The binder covers a surface of a DUF1476 domain-containing protein where helices, bearing both tryptophans and charged side chains, meet adjoining loops. The binder is an antibody Fv, made of heavy and light variable domains.

Target sequence: MASVDDGARTILRNKLLGRWAAEKLGMTGRDAEAYADSLARKALDPAHSDVFSKIRKDFDAAGIQESDAWILHVMTELTLKAGNLMPTATGGSTDAAAVTLARNLMSR

Starting binder: VH: QVQLVQSGAEVKKPGASVKVSCKAFGYTLTKGNIHWVRQAPGQGLEWVGWINYKIGLTNYAQKFQGRVTMTRDTSISTAYMELSRLRSDDTAVYYCARKLDAEDPRFIWGQGTMVTVSS VL: DIQMTQSPSSVSASVGDRVTIACRASESILTALNWYQQRPGKAPQLLIYAASNLNSGVPSRFSGSGSGTDFTLTINSLQPEDFATYYCQQAYLSPLTFGGGTKLEIK

Backbone model:
């Protein structure tokens, strides 16, 4: 069963992934942050959680030469990085703190 | 098989501009980023920027903003780097480089173009 | 910008020796690290990509390892043709940045 901490970690992972992808797309400044935020928010909507397909489509449209395998590798590594930056707490007492942290990272 | 071939050496005076070309052979260049990297004599490698070949977007190192322009001509599979207001510390070999293809993170490099800036 | 710090800046070694070159990134670059060999007057030649994968045609005496911020290139049993300058390069984010180089010289 996924916890709120797992959701917060996915939000953080998607934010980091979005920053990486935005740079590959040539985005800077506020456009880059808006792209990263849009990917982070996909973790909040189960019907639209396929960030790989979003990145694949955007890269193809811009002619960015990154393979499916590499994109998935980056996603895997950033999942690990997000886990290290936002350790999962067991039990219910930390769920609200994890959600608050994820929201604070998204609002910056 | 696949190669990047660059234009020949240039000697320029301070204040002038230089335009270096990078042409793909062995396939038609349609997408990907073309990177430019330079190396001053006896020094390390320094990234100048990239141009996205498909849509023409560019990304320049801050040091070169305002002095470098990258373009491409899709009809002849060629990318260009133009550096203006040359100074003596721009003397370097300039390389173009790109990823081999989408499934291969490896870069292939042109042979280099020596640009000498002297009075 | 992600700074790449390479050490040592030079090393003297004999044919048959084992040499290790280190490269450190100022922030995590995952495994997006390439190693190049450059002989005088020539373009850099790719040896290792994605931290540990040998480029086609590169002898097995070359190996790479590491992830995150700390990476190494190892050359086992040096051969005369290995005396060159070696550069690491991160390919994670622009600007693409390079280590300062390690000149490997014959003792």
């Amino acid at each position: 069963m996924a916890s709120v901490d797992d959701g917060a970690r996915t939000i953080l992972r998607n934010k980091l992934l979005g920053r990486w992808a935005a740079e590959k797309l040539g985005m800077t400044g506020r456009d880059a942050e808006a792209y990263a935020d849009s990917l982070a928010r996909k973790a909040l909507d189960p019907a639209h959680s396929d960030v790989f397909s979003k990145i694949r489509k955007d890269f193809d449209a811009a002619g960015i030469q990154e393979s499916d395998a590499w994109i998935l590798h980056v996603m895997t590594e950033l999942t690990l990085k997000a886990g290290n930056l936002m350790p999962t707490a067991t039990g219910g007492s930390t769920d609200a703190a994890a959600v608050t942290l994820a929201r604070n990272l998204m609002s910056r | 098989q696949v190669q990047l071939v660059q234009s020949g050496a240039e000697v320029k005076k301070p204040g002038a501009s230089v335009k270096v070309s990078c042409k793909a052979f062995g396939y038609t260049l349609t997408k990907g980023n073309i990177h430019w990297v330079r190396q001053a004599p006896g020094q390390g490698l320094e990234w100048v920027g990239w141009i996205n070949y498909k849509i023409g977007l560019t990304n320049y190192a801050q040091k070169f903003q305002g002095r470098v322009t990258m373009t491409r001509d899709t009809s002849i599979s060629t990318a260009y780097m133009e550096l203006s207001r040359l100074r003596s510390d721009d003397t370097a070999v300039y390389y173009c480089a790109r990823k081999l293809d989408a499934e291969d993170p490896r870069f292939i490099w042109g042979q280099g173009t020596m640009v000498t800036v002297s009075s | 910008d992600i700074q790449m710090t390479q050490s040592p800046s030079s090393v003297s070694a004999s044919v048959g020796d084992r040499v290790t070159i280190a490269c450190r990134a100022s922030e995590s670059i995952l495994t997006a690290l390439n190693w190049y060999q450059q002989r005088p007057g020539k373009a850099p030649q790719l040896l290792i990509y994605a931290a540990s994968n040998l480029n086609s045609g590169v002898p097995s005496r070359f190996s790479g390892s590491g992830s995150g911020t700390d990476f190494t290139l190892t050359i086992n049993s040096l051969q005369p043709e290995d005396f060159a300058t070696y550069y690491c390069q991160q390919a994670y984010l622009s600007p693409l940045t390079f280590g300062g180089g390690t000149k490997l010289e014959i003792k």

Numbering runs sequentially along each chain. Binder residues are always marked heavy or light, and all others belong to the target. The heavy chain lies mainly along D60 to S67, while the light chain meets two helical patches, W20 to K24 and W70 to E77.

All structures and binding effects here are computed predictions, not measurements. Each variant is compared with the parent sequence, the best design up to that point.

## Variant 1

Problem: What follows from two light-chain mutations, L to I at position 30 and A to D at position 91?

Solution: The variant is predicted to bind far better and becomes the parent sequence. Light I30 keeps the leucine's contacts with V74 and E77 and adds W70 and H73, suggesting that its branching fits this helix well. Light D91, like the alanine, only grazes K24. Heavy K99 and heavy A102 lose polar bonds despite the overall gain, for which neither mutation can be credited alone.

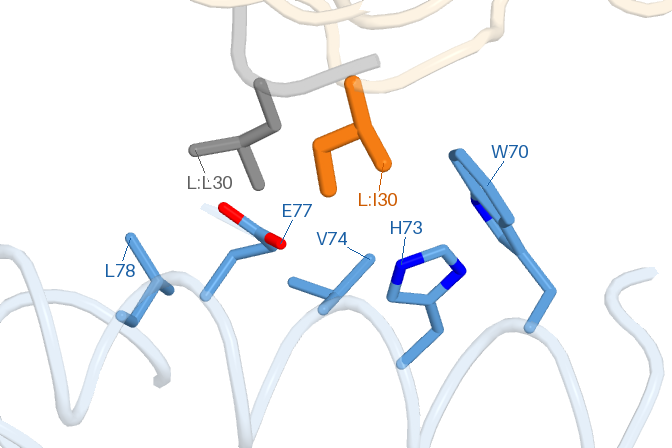
Light L to I at position 30, with the old side chain gray, the new one orange, and target W70, H73, V74, E77 and L78 blue. Here and below, any dashes link polar atoms that lie close in one sampled model; only those that persist from model to model count as bonds in the text.

## Variant 2

Problem: How does K to N at heavy position 54 fare alongside L to S at light position 93?

Solution: This is a far poorer predicted binder. In the parent sequence, heavy K54 hydrogen-bonds to the D60 backbone and light L93 rests against W20 and E23. Shorter side chains may give up both holds, but the variant cannot be placed reliably enough to tell.

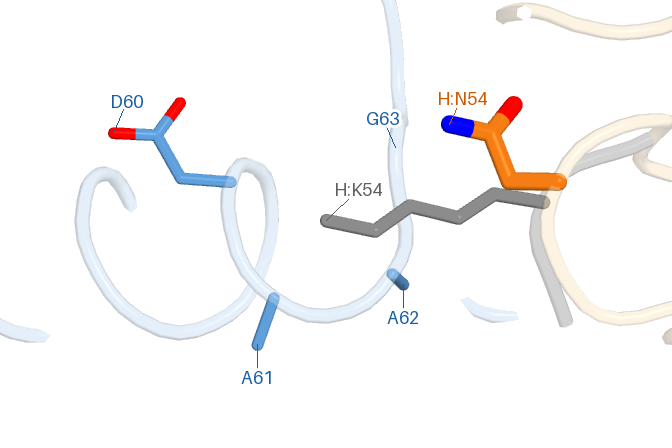
Heavy K to N at position 54 near D60 to G63, with the variant overlaid on the parent's pose.

## Variant 3

Problem: What happens with G to S at heavy position 32 and L to K at light position 93?

Solution: The pair is expected to reduce affinity sharply, and its binding geometry is uncertain. Heavy G32 normally bonds backbone to backbone with G63, a close approach that a side chain might disturb. Light K93 puts a charge where leucine met W20. Either could be responsible.

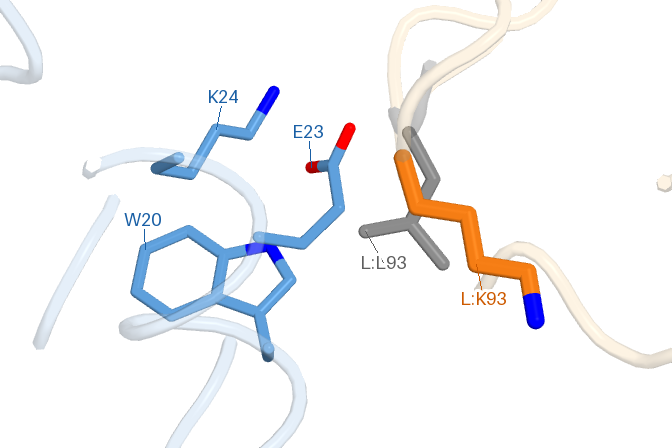
Light L to K at position 93, shown with W20, E23 and K24.

## Variant 4

Problem: What is the effect of R to Q at heavy position 98 with I to F at light position 29?

Solution: Together they are predicted to be highly damaging. Heavy R98 hydrogen-bonds to Q65, which the shorter glutamine hardly reaches. Light F29 loses the isoleucine's faint contact with W70, and neighbouring light I30 shifts from W70 and H73 toward L78. The bulky ring may be rearranging the loop.

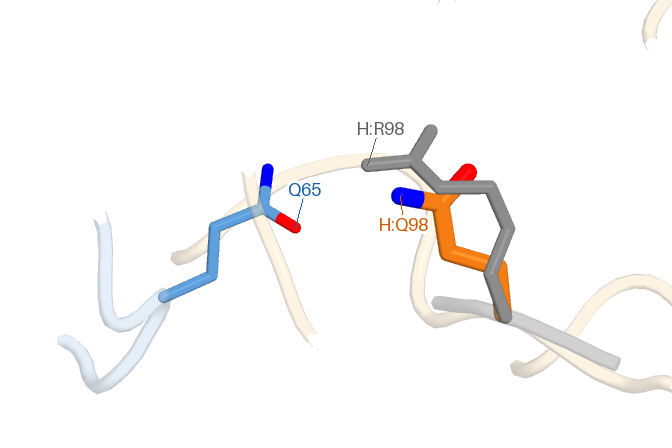
Heavy R to Q at position 98, shown with Q65.

## Variant 5

Problem: What does A to Y at light position 32 do?

Solution: The variant is predicted to bind far worse. Light A32 sits against W70, probably with too little room for a ring. Crowding remains an inference, since no dependable pose emerges for the tyrosine variant.

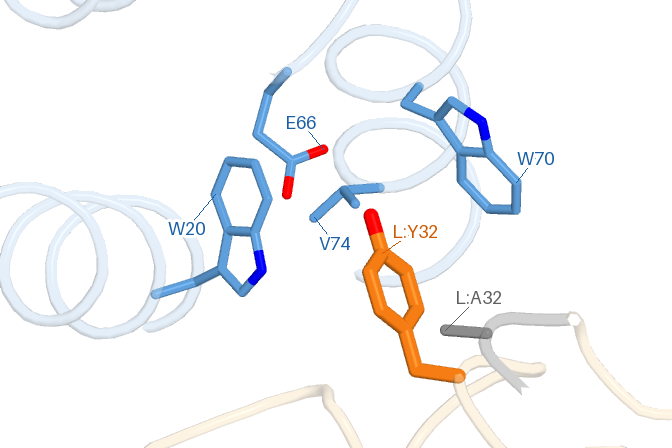
Light A to Y at position 32, shown with W20, E66, W70 and V74.

## Variant 6

Problem: How does the design respond to K to A at heavy position 54?

Solution: The mutation is predicted to diminish binding. Lysine donates a hydrogen bond to the D60 backbone and lies along A62 and G63, whereas alanine loses the bond and merely brushes that pair. A long, positive side chain plausibly suits the exposed carbonyls at this helix end.

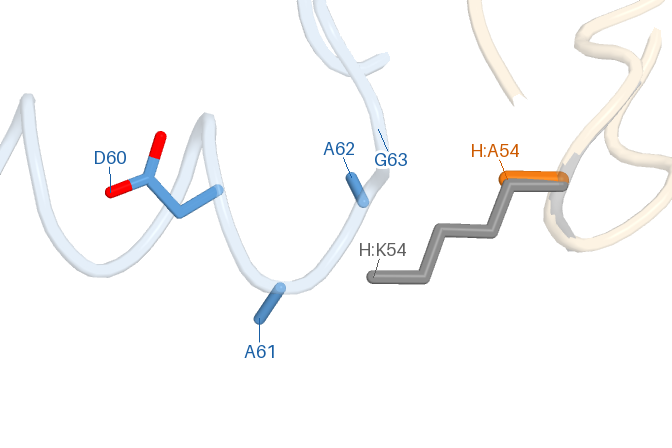
Heavy K to A at position 54, beside D60, A61, A62 and G63.

## Variant 7

Problem: What comes of D to E at heavy position 101?

Solution: It is predicted to be tolerated, with no gain, so the parent sequence stays. Both acids only skim Q65, which may explain why length matters little. A hydrogen bond from heavy N59 to E23 disappears without evident cost.

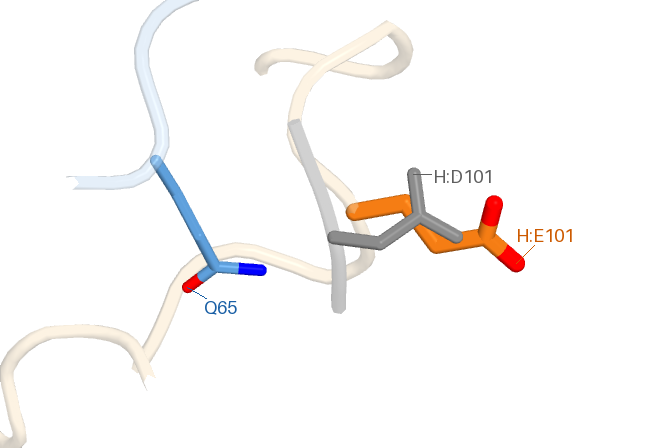
Heavy D to E at position 101, near Q65.

## Variant 8

Problem: How does W to A at heavy position 50 compare?

Solution: Predicted binding is about unchanged, and the mutation is not kept. Alanine gives up the tryptophan's contact with G26, but heavy L57 takes it over. Heavy K99 also regains a salt bridge with E66, perhaps offsetting lost hydrogen bonds to E23.

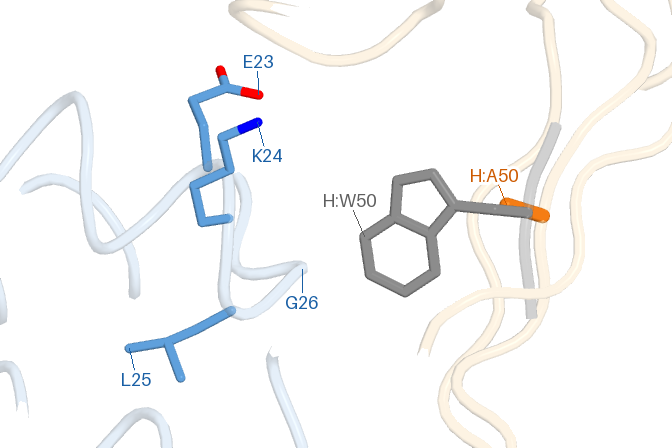
Heavy W to A at position 50, shown with E23, K24, L25 and G26.

## Variant 9

Problem: What results from N to L at position 33 and D to S at position 101, both in the heavy chain?

Solution: The pair is expected to enhance affinity, and both mutations carry forward. Before and after, these positions make only glancing contact in the I64–Q65 region. Elsewhere, heavy K54 gains a bond to the A61 backbone, heavy L57 meets G26, and heavy K99 pairs with E66. The benefit may therefore be indirect, and its source is unresolved.

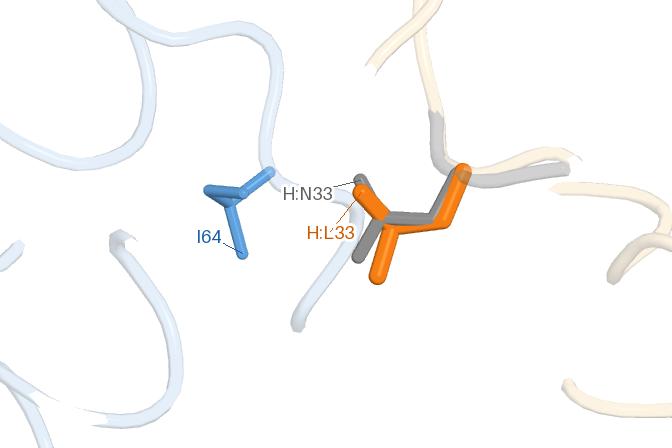
Heavy N to L at position 33, near I64.

## Variant 10

Problem: What if the heavy chain takes L to Y at position 100 and A to M at position 102?

Solution: The result is a poorer predicted binder. Heavy Y100 loses the leucine's marginal contact with Q65. Heavy M102 touches Q65 alone, where alanine also met E66. The added bulk seems to fit this loop less well, though the two effects cannot be separated.

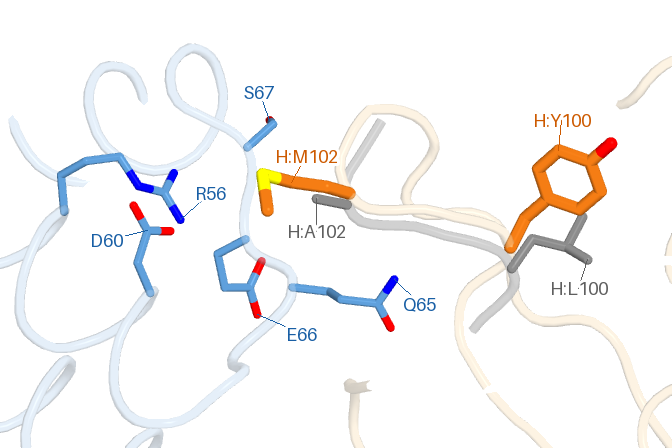
Heavy L to Y at position 100 and A to M at position 102, shown with R56, D60, Q65, E66 and S67.

## Variant 11

Problem: What is the effect of P to R at light position 95?

Solution: The mutation is predicted to be advantageous and joins the parent sequence. Proline makes no lasting target contact, while light R95 bonds to E23 through its own backbone. Light Y92 and light S94 gain hydrogen bonds too, although some packing on W20 and W70 is lost. Proline is rigid and lacks a backbone NH, so removing it may matter more than adding a charge.

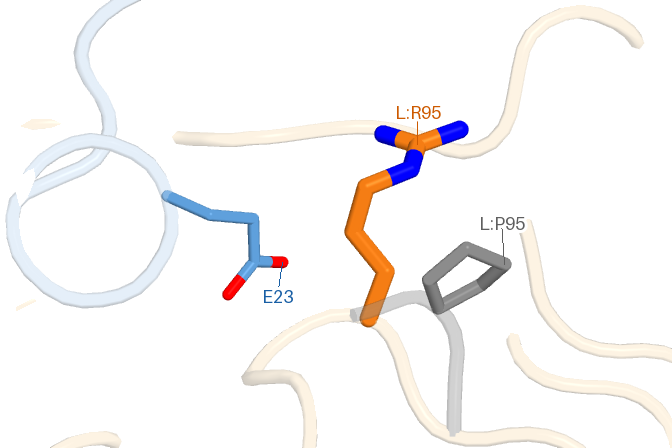
Light P to R at position 95, beside E23.

## Variant 12

Problem: How do I to F at heavy position 55 and S to G at light position 94 fare together?

Solution: They are predicted to diminish binding greatly. Light G94 loses all the serine's hydrogen bonds to E23, perhaps through the missing hydroxyl and a looser backbone. Heavy F55 reaches A61 as well as A62, but adjacent heavy K54 lets go of D60, A61 and G63. Both sites may contribute.

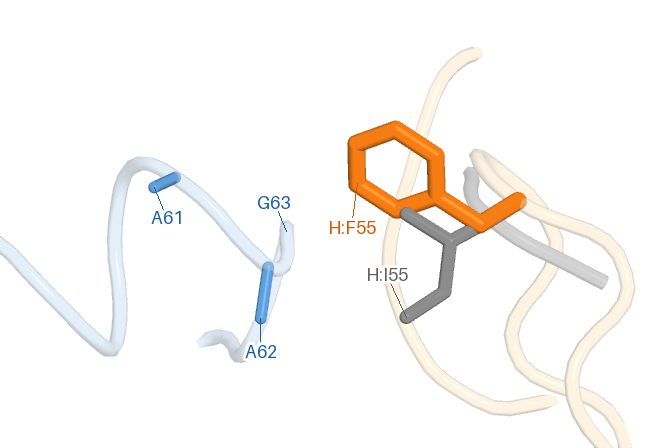
Heavy I to F at position 55, shown with A61, A62 and G63.

## Variant 13

Problem: What happens when the light chain carries I to Y at position 30 and Y to I at position 92?

Solution: The variant is predicted to bind much worse. Light I30 normally nestles against W70, H73, V74 and E77, while light Y92 leans on W20 and bonds through its backbone to W20 and K24. Neither replacement holds a stable contact, suggesting that shape matters here beyond hydrophobic character.

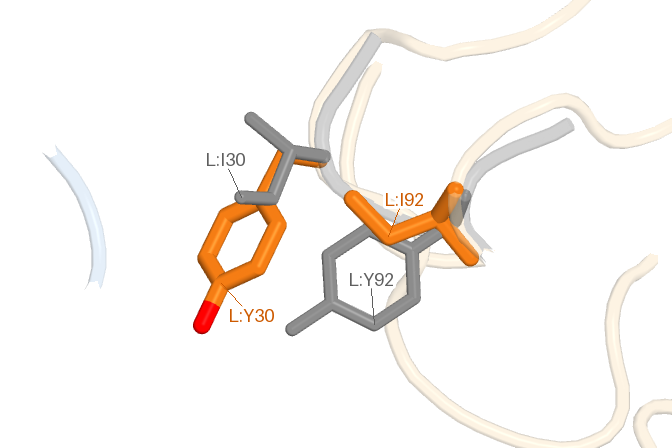
Light I to Y at position 30 and Y to I at position 92, with the parent overlaid on the new pose and no target residue close enough to draw.

## Variant 14

Problem: What does L to N at light position 93 do?

Solution: It is expected to reduce affinity. Asparagine keeps the leucine's contact with E23 and adds a hydrogen bond to it. However, light D91 and light Y92 lose backbone bonds to K24, and light S94 loses one to E23 while gaining a bond to K24. The new polar contacts apparently unsettle the loop's wider network.

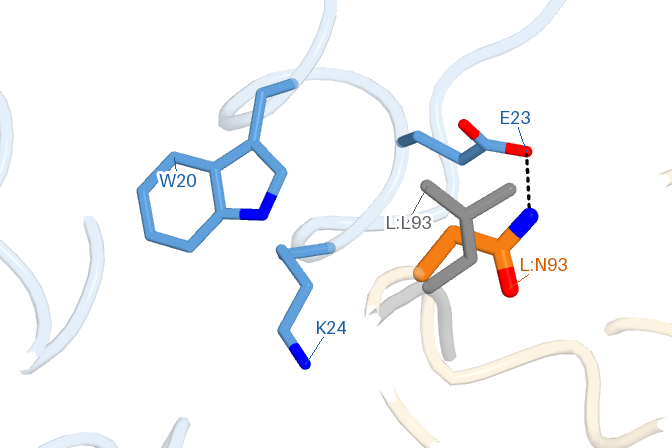
Light L to N at position 93, shown with W20, E23 and K24.

## Variant 15

Problem: What comes of A to G at heavy position 102?

Solution: The mutation is predicted to be neutral and is not adopted. Alanine rests on Q65 and E66, whereas glycine only grazes them and S67. Heavy K31 picks up contact with Q65, possibly compensating for the missing methyl group.

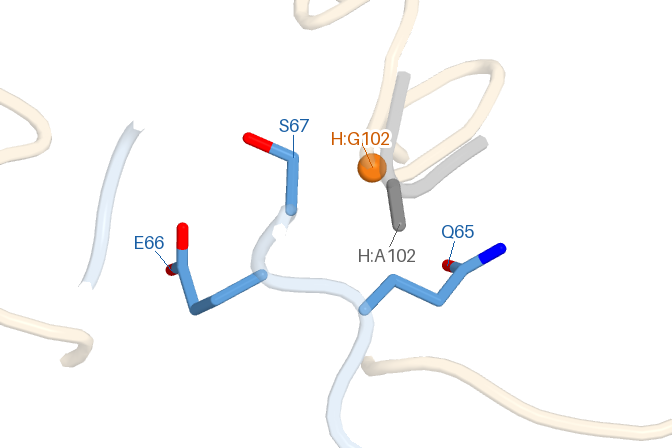
Heavy A to G at position 102, near Q65, E66 and S67.

## The overall best design

Variant 11 is the best predicted binder, far ahead of the start. Its light chain carries L to I at position 30, A to D at position 91 and P to R at position 95. Its heavy chain carries N to L at position 33 and D to S at position 101. Its interface is modelled with confidence.

Final sequence: VH: QVQLVQSGAEVKKPGASVKVSCKAFGYTLTKGLIHWVRQAPGQGLEWVGWINYKIGLTNYAQKFQGRVTMTRDTSISTAYMELSRLRSDDTAVYYCARKLSAEDPRFIWGQGTMVTVSS VL: DIQMTQSPSSVSASVGDRVTIACRASESIITALNWYQQRPGKAPQLLIYAASNLNSGVPSRFSGSGSGTDFTLTINSLQPEDFATYYCQQDYLSRLTFGGGTKLEIK

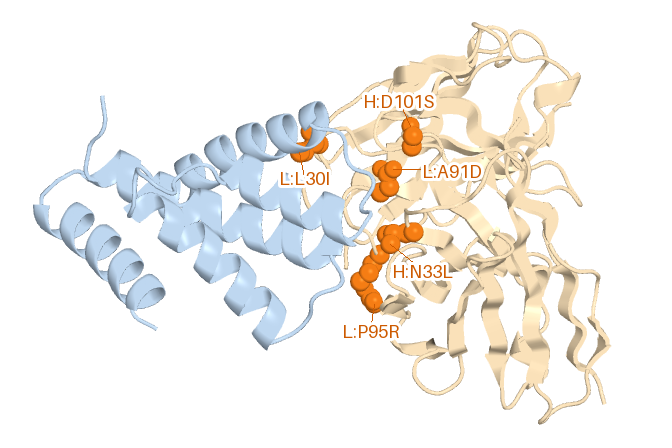
The whole final complex, with the target pale blue, the binder pale orange, and side chains that differ from the start as orange spheres.

## What this target wants

On the W70 helix, the predictions favor a branched hydrophobic residue, isoleucine, at light position 30 and a small one at light position 32. Around W20, E23 and K24, they favor a loop rich in backbone hydrogen bonds, with aromatic light Y92, nonpolar light L93, hydroxyl-bearing light S94 and arginine in place of proline at light position 95.

Along D60 to E66, the favored design uses long, positive side chains: heavy K54 for backbone carbonyls and heavy K99 for E66. Heavy G32 lets the backbone approach G63. Single mutations support the choices at light positions 32, 93 and 95 and heavy position 54, while the rest depend on paired mutations or modelled contacts.

Heavy positions 50, 101 and 102 allow some variation. The predictions argue against bulk at light position 32, shortening heavy K54, polar replacements for light L93, and new contacts that cost neighbouring residues their hydrogen bonds.